# Side-chain swaps in a nanobody against a bacterial UPF0235 protein

The target was the bacterial UPF0235 protein BWX66_01498, and the binder was a 112-residue nanobody. Every structure and binding outcome here was computed rather than measured.

Target sequence: MSWIEQRNDGVVVLISVRPRASRSAVTGISGGRLRVEVNSAPQDGEATRQALETLAKAVGAKASDATLLQGATNRHKVVFIAGVQVDECKKRLGID

Starting nanobody: EVQLVESGGGLVQAGGSLRLSCVASGIIISTANLAWYRQPPGNERDWVATISNRVPLYADSVKGRFTVSRDNAKNTLYLQMNSLEPEDTATYYCWDQQHNIWGQGTLVTVSS

Co-folded model of the target and the binder:
Amino acid sequence: MSWIEQRNDGVVVLISVRPRASRSAVTGISGGRLRVEVNSAPQDGEATRQALETLAKAVGAKASDATLLQGATNRHKVVFIAGVQVDECKKRLGID
Amino acid sequence: EVQLVESGGGLVQAGGSLRLSCVASGIIISTANLAWYRQPPGNERDWVATISNRVPLYADSVKGRFTVSRDNAKNTLYLQMNSLEPEDTATYYCWDQQHNIWGQGTLVTVSS
């Protein structure tokens, strides 16, 4: 599976969440997954919440449009983002 | 305080149906992003279905068999499960994404 694919009115994105970063940002692709750095600790679901928010903003979507599909307790996650297209996401992220 | 309580699980034969309920308190379910997940024995929690203010989404493995819905008057999320198969055996959880709150889960066992 590609790191991003079109599904319905949105995209499915494979990510890897890296907690304890100096700030929250999407930082590139490694190992077939989009890296999402967050500044929170990994506990209490805050890292997940920040990762979804960071990813959504980076592709021009609202945090409320991002849904975790897999990886609730795993740094490797599958996320659906409603209302965006693959090509637009790649342009916003600067990734071909 | 946000709480989610699942119910409706049980033992059912393959081909059968069950309806799960998730009663919410401390949130307004009509505006929440809510999902059903399931955890098969010995496995991670897998996404099943999501309901938000957009068209509901389903995992490929349950598409056409499961329907997620909500009753705003009862502040309750439902999962209607039809044509159940043994691989649907799992503990089913509802999840409030915004608050990262899980319910306690309800066990569904599908016998062949």
């Amino acid at each position: 599976m590609s790191w991003i694919e079109q599904r319905n009115d949105g995209v499915v994105v494979l990510i890897s969440v890296r907690p304890r970063a100096s700030r929250s940002a999407v930082t590139g692709i490694s190992g077939g997954r989009l890296r999402v750095e967050v500044n929170s600790a990994p506990q209490d679901g805050e890292a997940t919440r920040q990762a979804l928010e960071t990813l959504a903003k980076a592709v021009g979507a609202k945090a409320s449009d991002a849904t975790l599909l897999q990886g609730a307790t795993n740094r490797h996650k599958v996320v659906f983002i409603a209302g965006v297209q693959v090509d637009e996401c790649k342009k916003r992220l600067g990734i071909d | 305080e946000v709480q989610l309580v699942e119910s409706g699980g049980g033992l059912v034969q393959a081909g059968g149906s069950l309806r799960l309920s998730c009663v919410a308190s401390g949130i307004i379910i009509s505006t929440a992003n809510l999902a059903w997940y399931r955890q098969p024995p010995g496995n991670e929690r897998d996404w099943v279905a999501t309901i938000s203010n957009r068209v509901p989404l389903y995992a490929d493995s349950v598409k056409g068999r499961f329907t997620v819905s909500r009753d705003n008057a009862k502040n309750t999320l439902y999962l209607q499960m039809n044509s159940l198969e043994p691989e649907d055996t799992a503990t089913y959880y509802c999840w409030d994404q915004q608050h990262n709150i899980w319910g306690q889960g309800t066990l569904v066992t599908v016998s062949s």

Residues are numbered sequentially along each chain, without an antibody numbering scheme.

The starting design sat along a target strand running through Ala66, Thr67, Leu68 and Leu69. In the nanobody's CDR3 loop, Gln97 hydrogen-bonded to the backbone of target Ala66 and Leu68 and leaned on Leu52 in a helix, while Trp95 and Asn100 touched target Leu68 and Gly45, respectively. In the framework, Tyr37 and Trp47 bonded to the strand's backbone and Trp102 met target Ala72.

From CDR2, Thr50 lay against target Thr67 and Leu57 against target Phe80, while Arg54 formed salt bridges with target Asp9 and Asp65. Asn33 in CDR1 added a hydrogen bond to the backbone of target Ser64. This design was the first reference, the running best against which a mutant was compared.

1. The swap p.Val55Leu lengthened a CDR2 side chain that had no lasting contact with the target. With this change made, binding was predicted to be comparable, and the reference stayed. Leucine found no steady partner either, which probably explains the lack of effect.

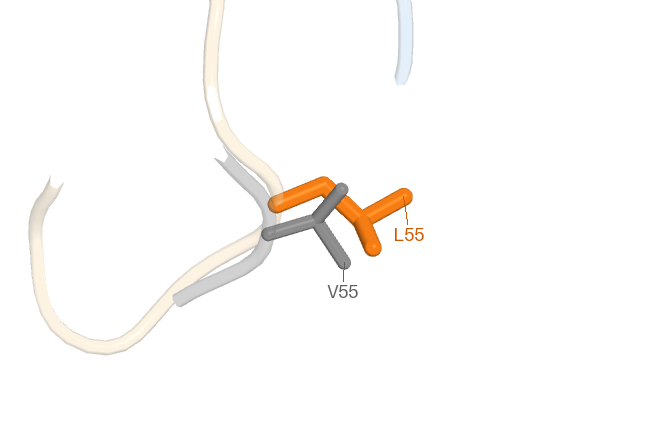
The p.Val55Leu site, old side chain gray and new orange, with no target residue (blue in close-ups) near enough to draw. Dashes in these pictures mark polar contacts in a single prediction; the description keeps to bonds found in a majority of the models.

2. In p.Asn33Ile/p.Arg54Val/p.Gln97Met, hydrophobic side chains replaced the partners of target Ser64, Asp9 and Asp65, and the Ala66 and Leu68 backbone. The predicted outcome was a loss of affinity. No reliable pose emerged, perhaps because so much polar anchoring went at once, and the mutant was dropped.

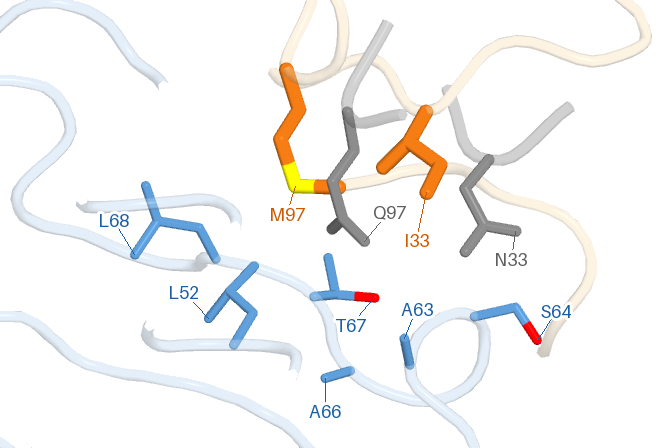
The swaps p.Asn33Ile/p.Gln97Met, with target Leu52, Ser64, Ala66 and Leu68.

3. The mutant p.Asn33Ile/p.Ser52Asn changed the asparagine bonded to target Ser64 and a CDR2 serine with no steady contact. With this pair, predicted affinity rose, and the mutant became the reference. Ile33 only grazed target Ser64, Ala66 and Thr67, while Asn52 hydrogen-bonded to Thr67. The longer amide may have reached where serine could not, although neither swap was tested alone.

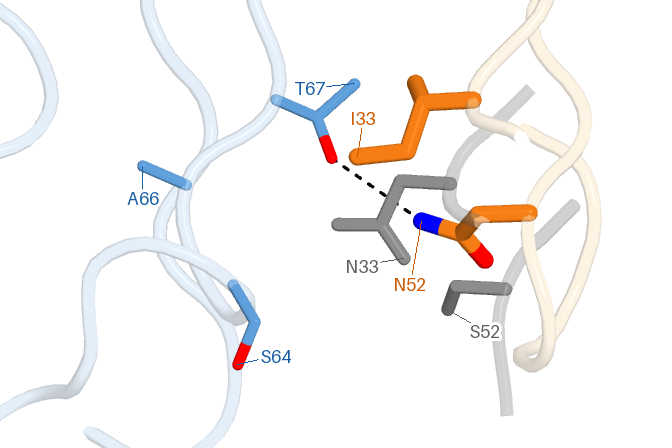
The swaps p.Asn33Ile/p.Ser52Asn, with target Ser64, Ala66 and Thr67.

4. In CDR3, p.Trp95Ile/p.Gln97Lys replaced the ring resting on target Leu68 and Ala72 and the glutamine bonded to the strand's backbone. Binding was expected to be far poorer, and the complex could not be modelled with confidence. Isoleucine covers less surface than tryptophan, and lysine cannot both donate and accept hydrogen bonds as an amide does, so either may have contributed.

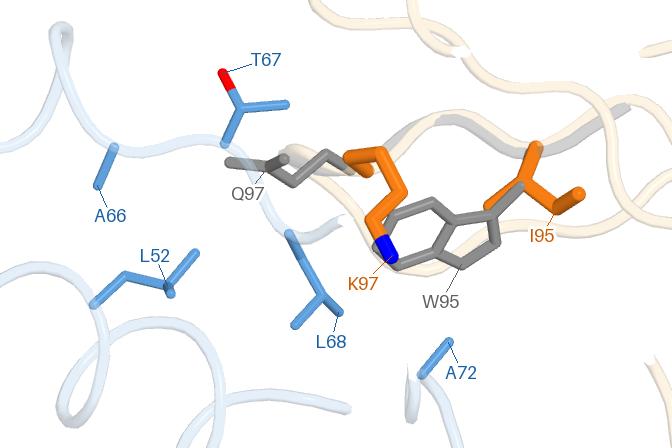
The swaps p.Trp95Ile/p.Gln97Lys laid onto the reference pose, with target Leu52, Ala66, Leu68 and Ala72.

5. Next came p.Ile33Ser/p.Arg54Pro. Ile33 had brushed the strand, while Arg54 had paired with target Asp65 and rested on Ala82. The prediction was a large loss of affinity, with no dependable pose. Proline removes the charge and restricts the backbone, so it may have distorted CDR2, though the serine could share the blame.

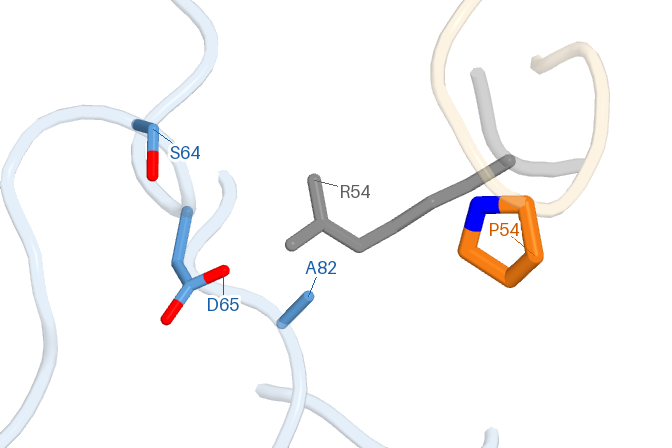
The swap p.Arg54Pro laid onto the reference pose, with target Ser64, Asp65 and Ala82.

6. The pair p.Ile33Asn/p.Gln98Lys altered two light contacts, one around target Thr67 and the other at target Arg49. With these swaps, predicted affinity fell sharply, and the nanobody's placement became uncertain. Asn33 had been compatible with the starting pose, which casts some suspicion on Lys98, but such faint contacts do not explain the drop.

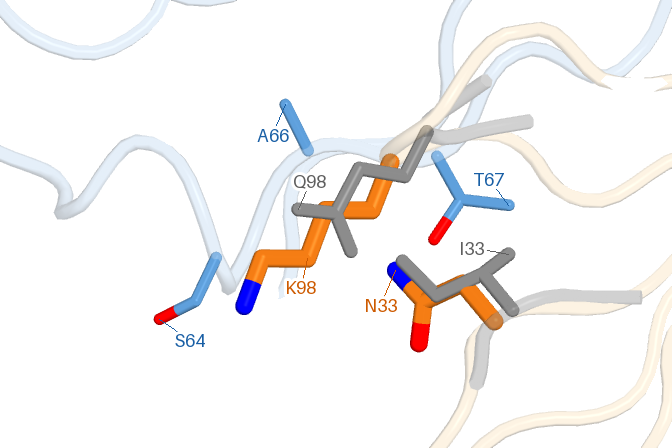
The swaps p.Ile33Asn/p.Gln98Lys, with target Ser64, Ala66 and Thr67.

7. At the same positions, p.Ile33Tyr/p.Gln98Asp put a ring where isoleucine had skimmed the strand and an acid where glutamine had skimmed target Arg49. Binding was again predicted to be far poorer, without a trustworthy pose. Mutants with either charge at binder position 98 had now fared badly, so simple electrostatics seemed an unlikely explanation.

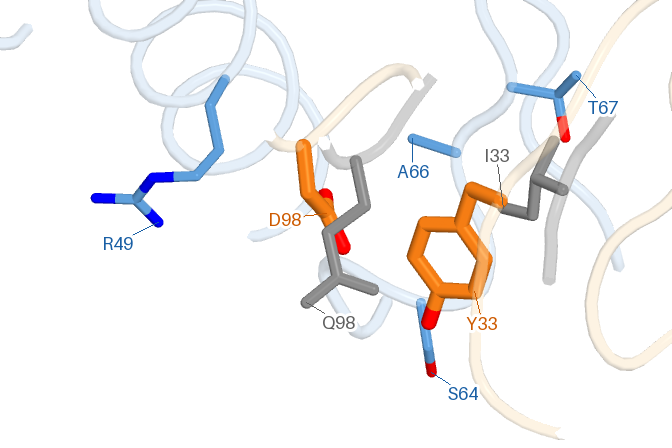
The swaps p.Ile33Tyr/p.Gln98Asp, with target Arg49, Ser64, Ala66 and Thr67.

8. The mutant p.Ile33Leu/p.Thr50Ile/p.Tyr58Trp changed two residues beside target Thr67 and a tyrosine whose backbone bonded to target Arg7. The computed outcome was a large loss of affinity. No convincing complex emerged. A bulkier, nonpolar residue at position 50 may fit poorly against the strand, but the effects could not be separated.

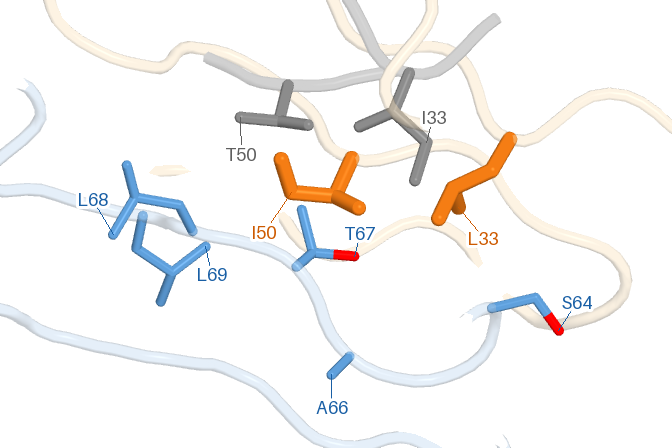
The swaps p.Ile33Leu/p.Thr50Ile, with target Ser64, Thr67, Leu68 and Leu69.

9. In p.Tyr58Asp/p.Gln97Lys/p.Asn100His, the outgoing residues had touched target Arg7, the strand's backbone and Gly45, respectively. With all three replaced, modelled affinity fell steeply and the pose was unresolved. As in mutants 2 and 4, losing Gln97's hydrogen bonds was a plausible cause, though never an isolated one.

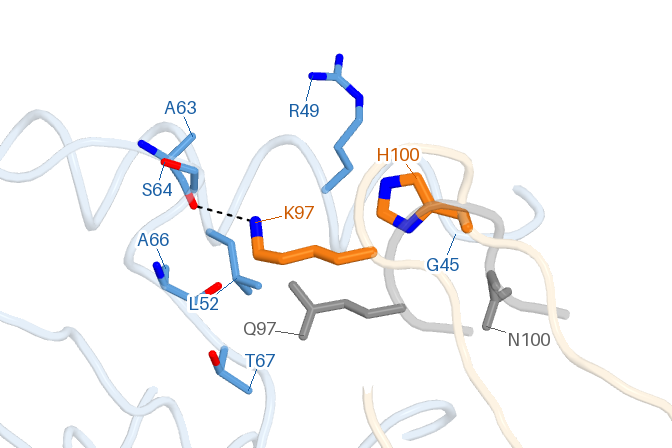
The swaps p.Gln97Lys/p.Asn100His, with target Gly45, Leu52, Ala66 and Thr67.

10. The single swap p.Leu57Phe placed an aromatic ring where leucine had met target Phe80. Binding was predicted to be far better, and this became the reference. Phe57 lay against target Arg7, Leu69 and Phe80, suggesting that the broad ring filled this largely hydrophobic patch more fully. Binder Tyr37 and Trp47 gained hydrogen bonds to the backbone of target Ala72 and Leu69, while Thr50 and Arg54 lost their packing against target Thr67 and Ala82.

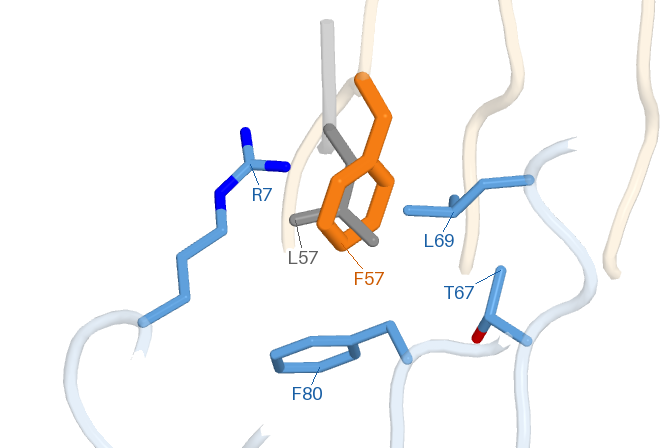
The swap p.Leu57Phe, with target Arg7, Thr67, Leu69 and Phe80.

11. On its own, p.Ile33Tyr replaced an isoleucine that now rested on target Thr67. The predicted outcome was a loss of affinity. Tyrosine kept that contact and added a hydrogen bond to the backbone of target Ser64, so the contacts did not explain the result. An extra hydrogen bond need not be a net gain.

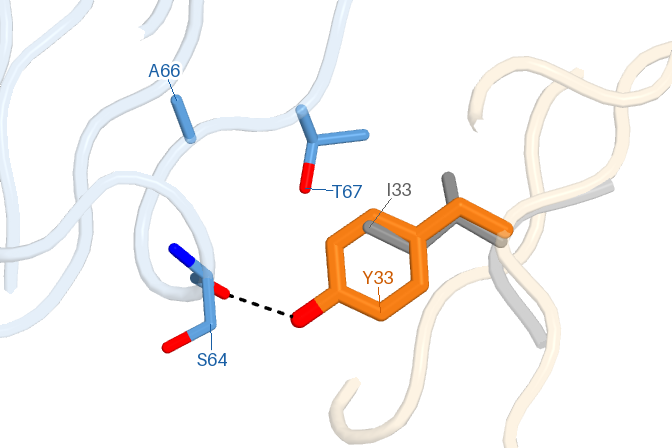
The swap p.Ile33Tyr, with target Ser64, Ala66 and Thr67.

12. The mutant p.Ile33Asp/p.Phe57Trp changed the isoleucine on target Thr67 and the ring on target Arg7, Leu69 and Phe80. With these swaps, computed affinity fell. Asp33 still met Thr67, and Trp57 kept Leu69 and Phe80 but lost Arg7. Binder Thr50 picked up target Leu69, and Arg54 regained target Asp9 and Ala82. A partly buried charge or an oversized ring may have outweighed those additions.

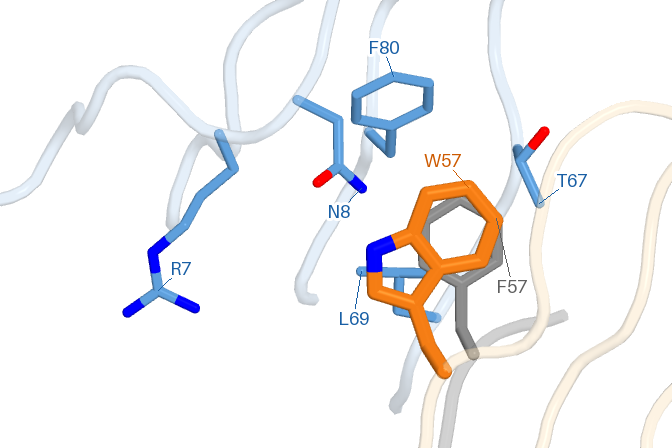
The swap p.Phe57Trp, with target Arg7, Asn8, Leu69 and Phe80.

13. In p.Pro56Lys/p.Phe57Trp/p.Trp95Glu, the same ring enlargement joined swaps of a proline that grazed target Arg7 and the tryptophan covering target Leu68 and Ala72. Binding was expected to be much poorer, and no pose could be trusted. Glutamate is an unlikely match for those nonpolar residues, although the other swaps may also have mattered.

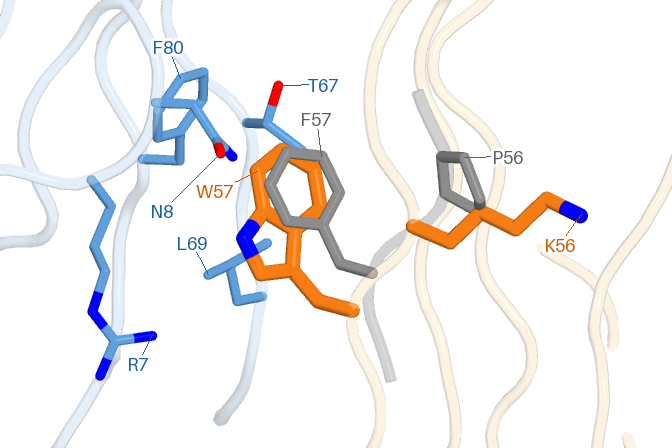
The swaps p.Pro56Lys/p.Phe57Trp, with target Arg7, Asn8, Leu69 and Phe80.

14. Then came p.Val55Leu/p.Pro56Thr/p.Asn100Ser. Val55 had no steady partner, Pro56 brushed target Arg7, and Asn100 bonded to the backbone of target Asp44 and touched Gly45. The prediction was a gain of affinity, and all three swaps entered the reference. Leu55 settled against target Asn8 and Phe80, Thr56 made no lasting contact, and Ser100 only skimmed Asp44 and Gly45. Binder Thr50 gained a hydrogen bond to the target's Leu68 backbone, and Arg54 a salt bridge with Asp9. Since Leu55 had made no difference in mutant 1, nearby Phe57 or the loss of proline may have helped it reach the target.

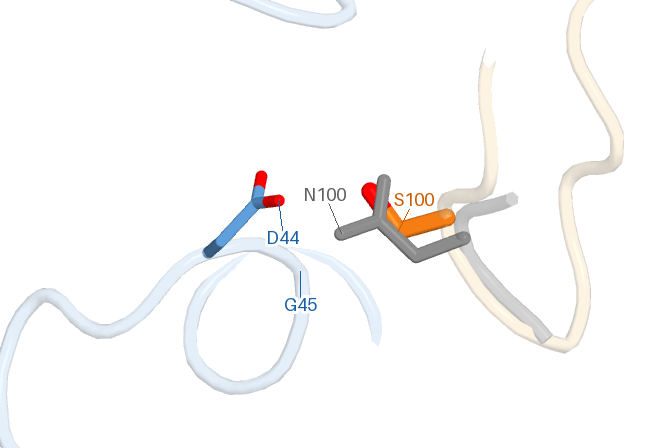
The swap p.Asn100Ser, with target Asp44 and Gly45.

15. The pair p.Gln97Tyr/p.Ser100Arg enlarged the glutamine holding the strand's backbone and the serine near target Asp44 and Gly45. With both in place, predicted affinity fell a long way, leaving no reliable pose. Tyrosine probably could not reproduce the amide's bonding geometry, and arginine's part remained unknown.

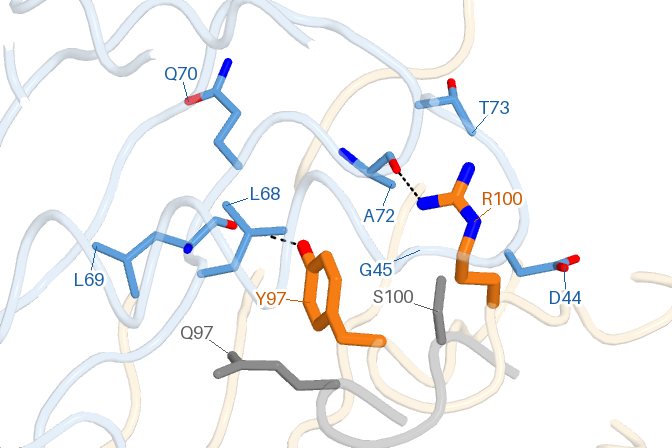
The swaps p.Gln97Tyr/p.Ser100Arg, with target Asp44, Gly45, Leu68 and Ala72.

16. The mutant p.Ile33Leu/p.Asn52Thr changed two partners of target Thr67, one packed against it and one hydrogen-bonded. Binding was predicted to be far poorer. Leu33 scarcely reached the strand, and Thr52 touched Thr67 without the bond. Binder Thr50 also lost its bond to target Leu68, though it gained packing on Leu69, as Gln97 did on Thr67. The new packing apparently could not replace the lost bonds and fit.

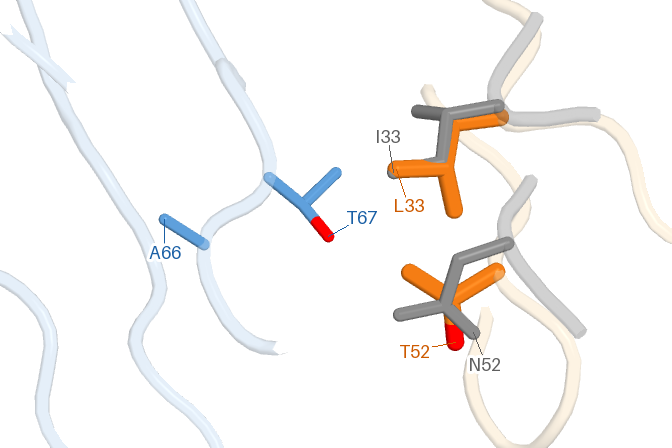
The swaps p.Ile33Leu/p.Asn52Thr, with target Ala66 and Thr67.

17. In p.Arg54Thr/p.Ser100Gln, the arginine paired with target Asp9 and the serine skimming target Asp44 and Gly45 were replaced. The predicted outcome was essentially no change in affinity, so the reference stood. Thr54 had no steady contact and Thr50 lost its bond to target Leu68, while Gln100 lay against target Gly45 and Thr48. Either the lost interactions were worth little or the new packing offset them.

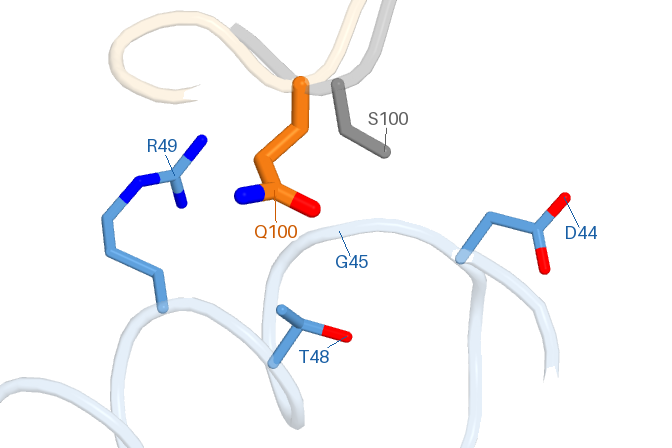
The swap p.Ser100Gln, with target Asp44, Gly45, Thr48 and Arg49.

18. Within CDR2, p.Thr50Phe/p.Arg54Lys/p.Phe57Trp changed the partners of the target's Leu68 backbone, Asp9, and the patch at Leu69 and Phe80. With these swaps, modelled affinity fell heavily, and the nanobody could not be placed with confidence. Two larger side chains may have crowded the strand.

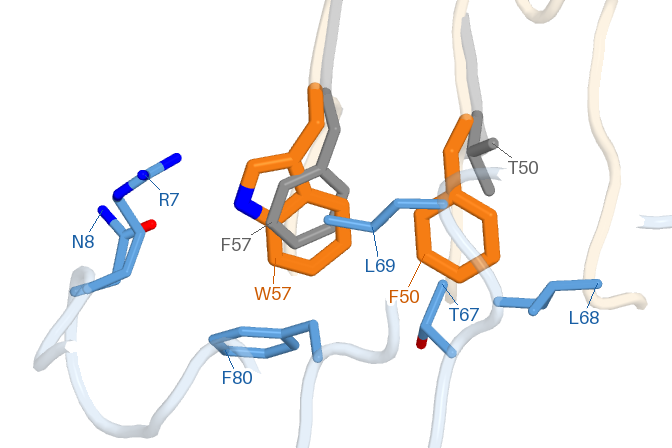
The swaps p.Thr50Phe/p.Phe57Trp laid onto the reference pose, with target Thr67, Leu68, Leu69 and Phe80.

The best design was mutant 14, which carried p.Asn33Ile/p.Ser52Asn/p.Val55Leu/p.Pro56Thr/p.Leu57Phe/p.Asn100Ser relative to the start. It was predicted to bind far better than the starting nanobody, with a confidently modelled interface.

Final nanobody: EVQLVESGGGLVQAGGSLRLSCVASGIIISTAILAWYRQPPGNERDWVATINNRLTFYADSVKGRFTVSRDNAKNTLYLQMNSLEPEDTATYYCWDQQHSIWGQGTLVTVSS

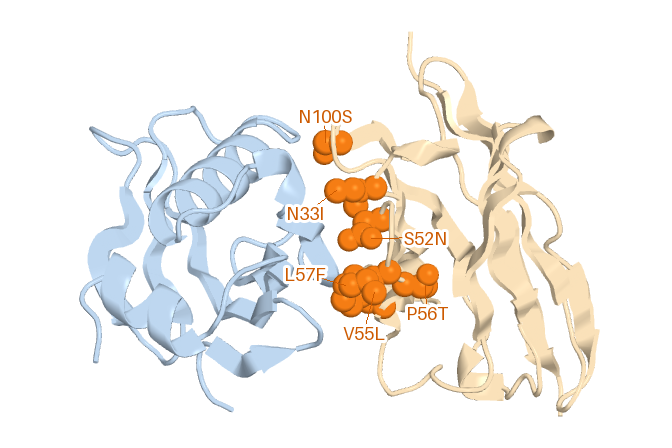
The whole final complex, target pale blue and binder pale orange, with side chains that differ from the start as orange spheres.

For this target, the predictions favor a binder that hydrogen-bonds along the strand's backbone and covers the nonpolar side chains beside it. Gln97, Thr50, Trp47 and Tyr37 supplied those bonds, to target Ala66, Leu68, Leu69 and the following loop at Ala72. Trp95 covered target Leu68 and Ala72, and Trp102 covered Ala72 and Thr73.

The clearest preference is for phenylalanine at binder position 57, against target Leu69 and Phe80. The predictions also favor isoleucine at 33 together with an asparagine amide at 52, both facing target Thr67, and Leu55 near target Phe80 when accompanied by Thr56 and Ser100. Binder positions 54 and 100 appear more forgiving, at least of neutral polar side chains.

The predictions discourage tyrosine at binder position 33. On the evidence of combined swaps only, they also argue against replacing Gln97 or Trp95, disturbing the pairing of Ile33 and Asn52, adding bulk at 50, or introducing proline at 54, tryptophan at 57 or a charge at 98.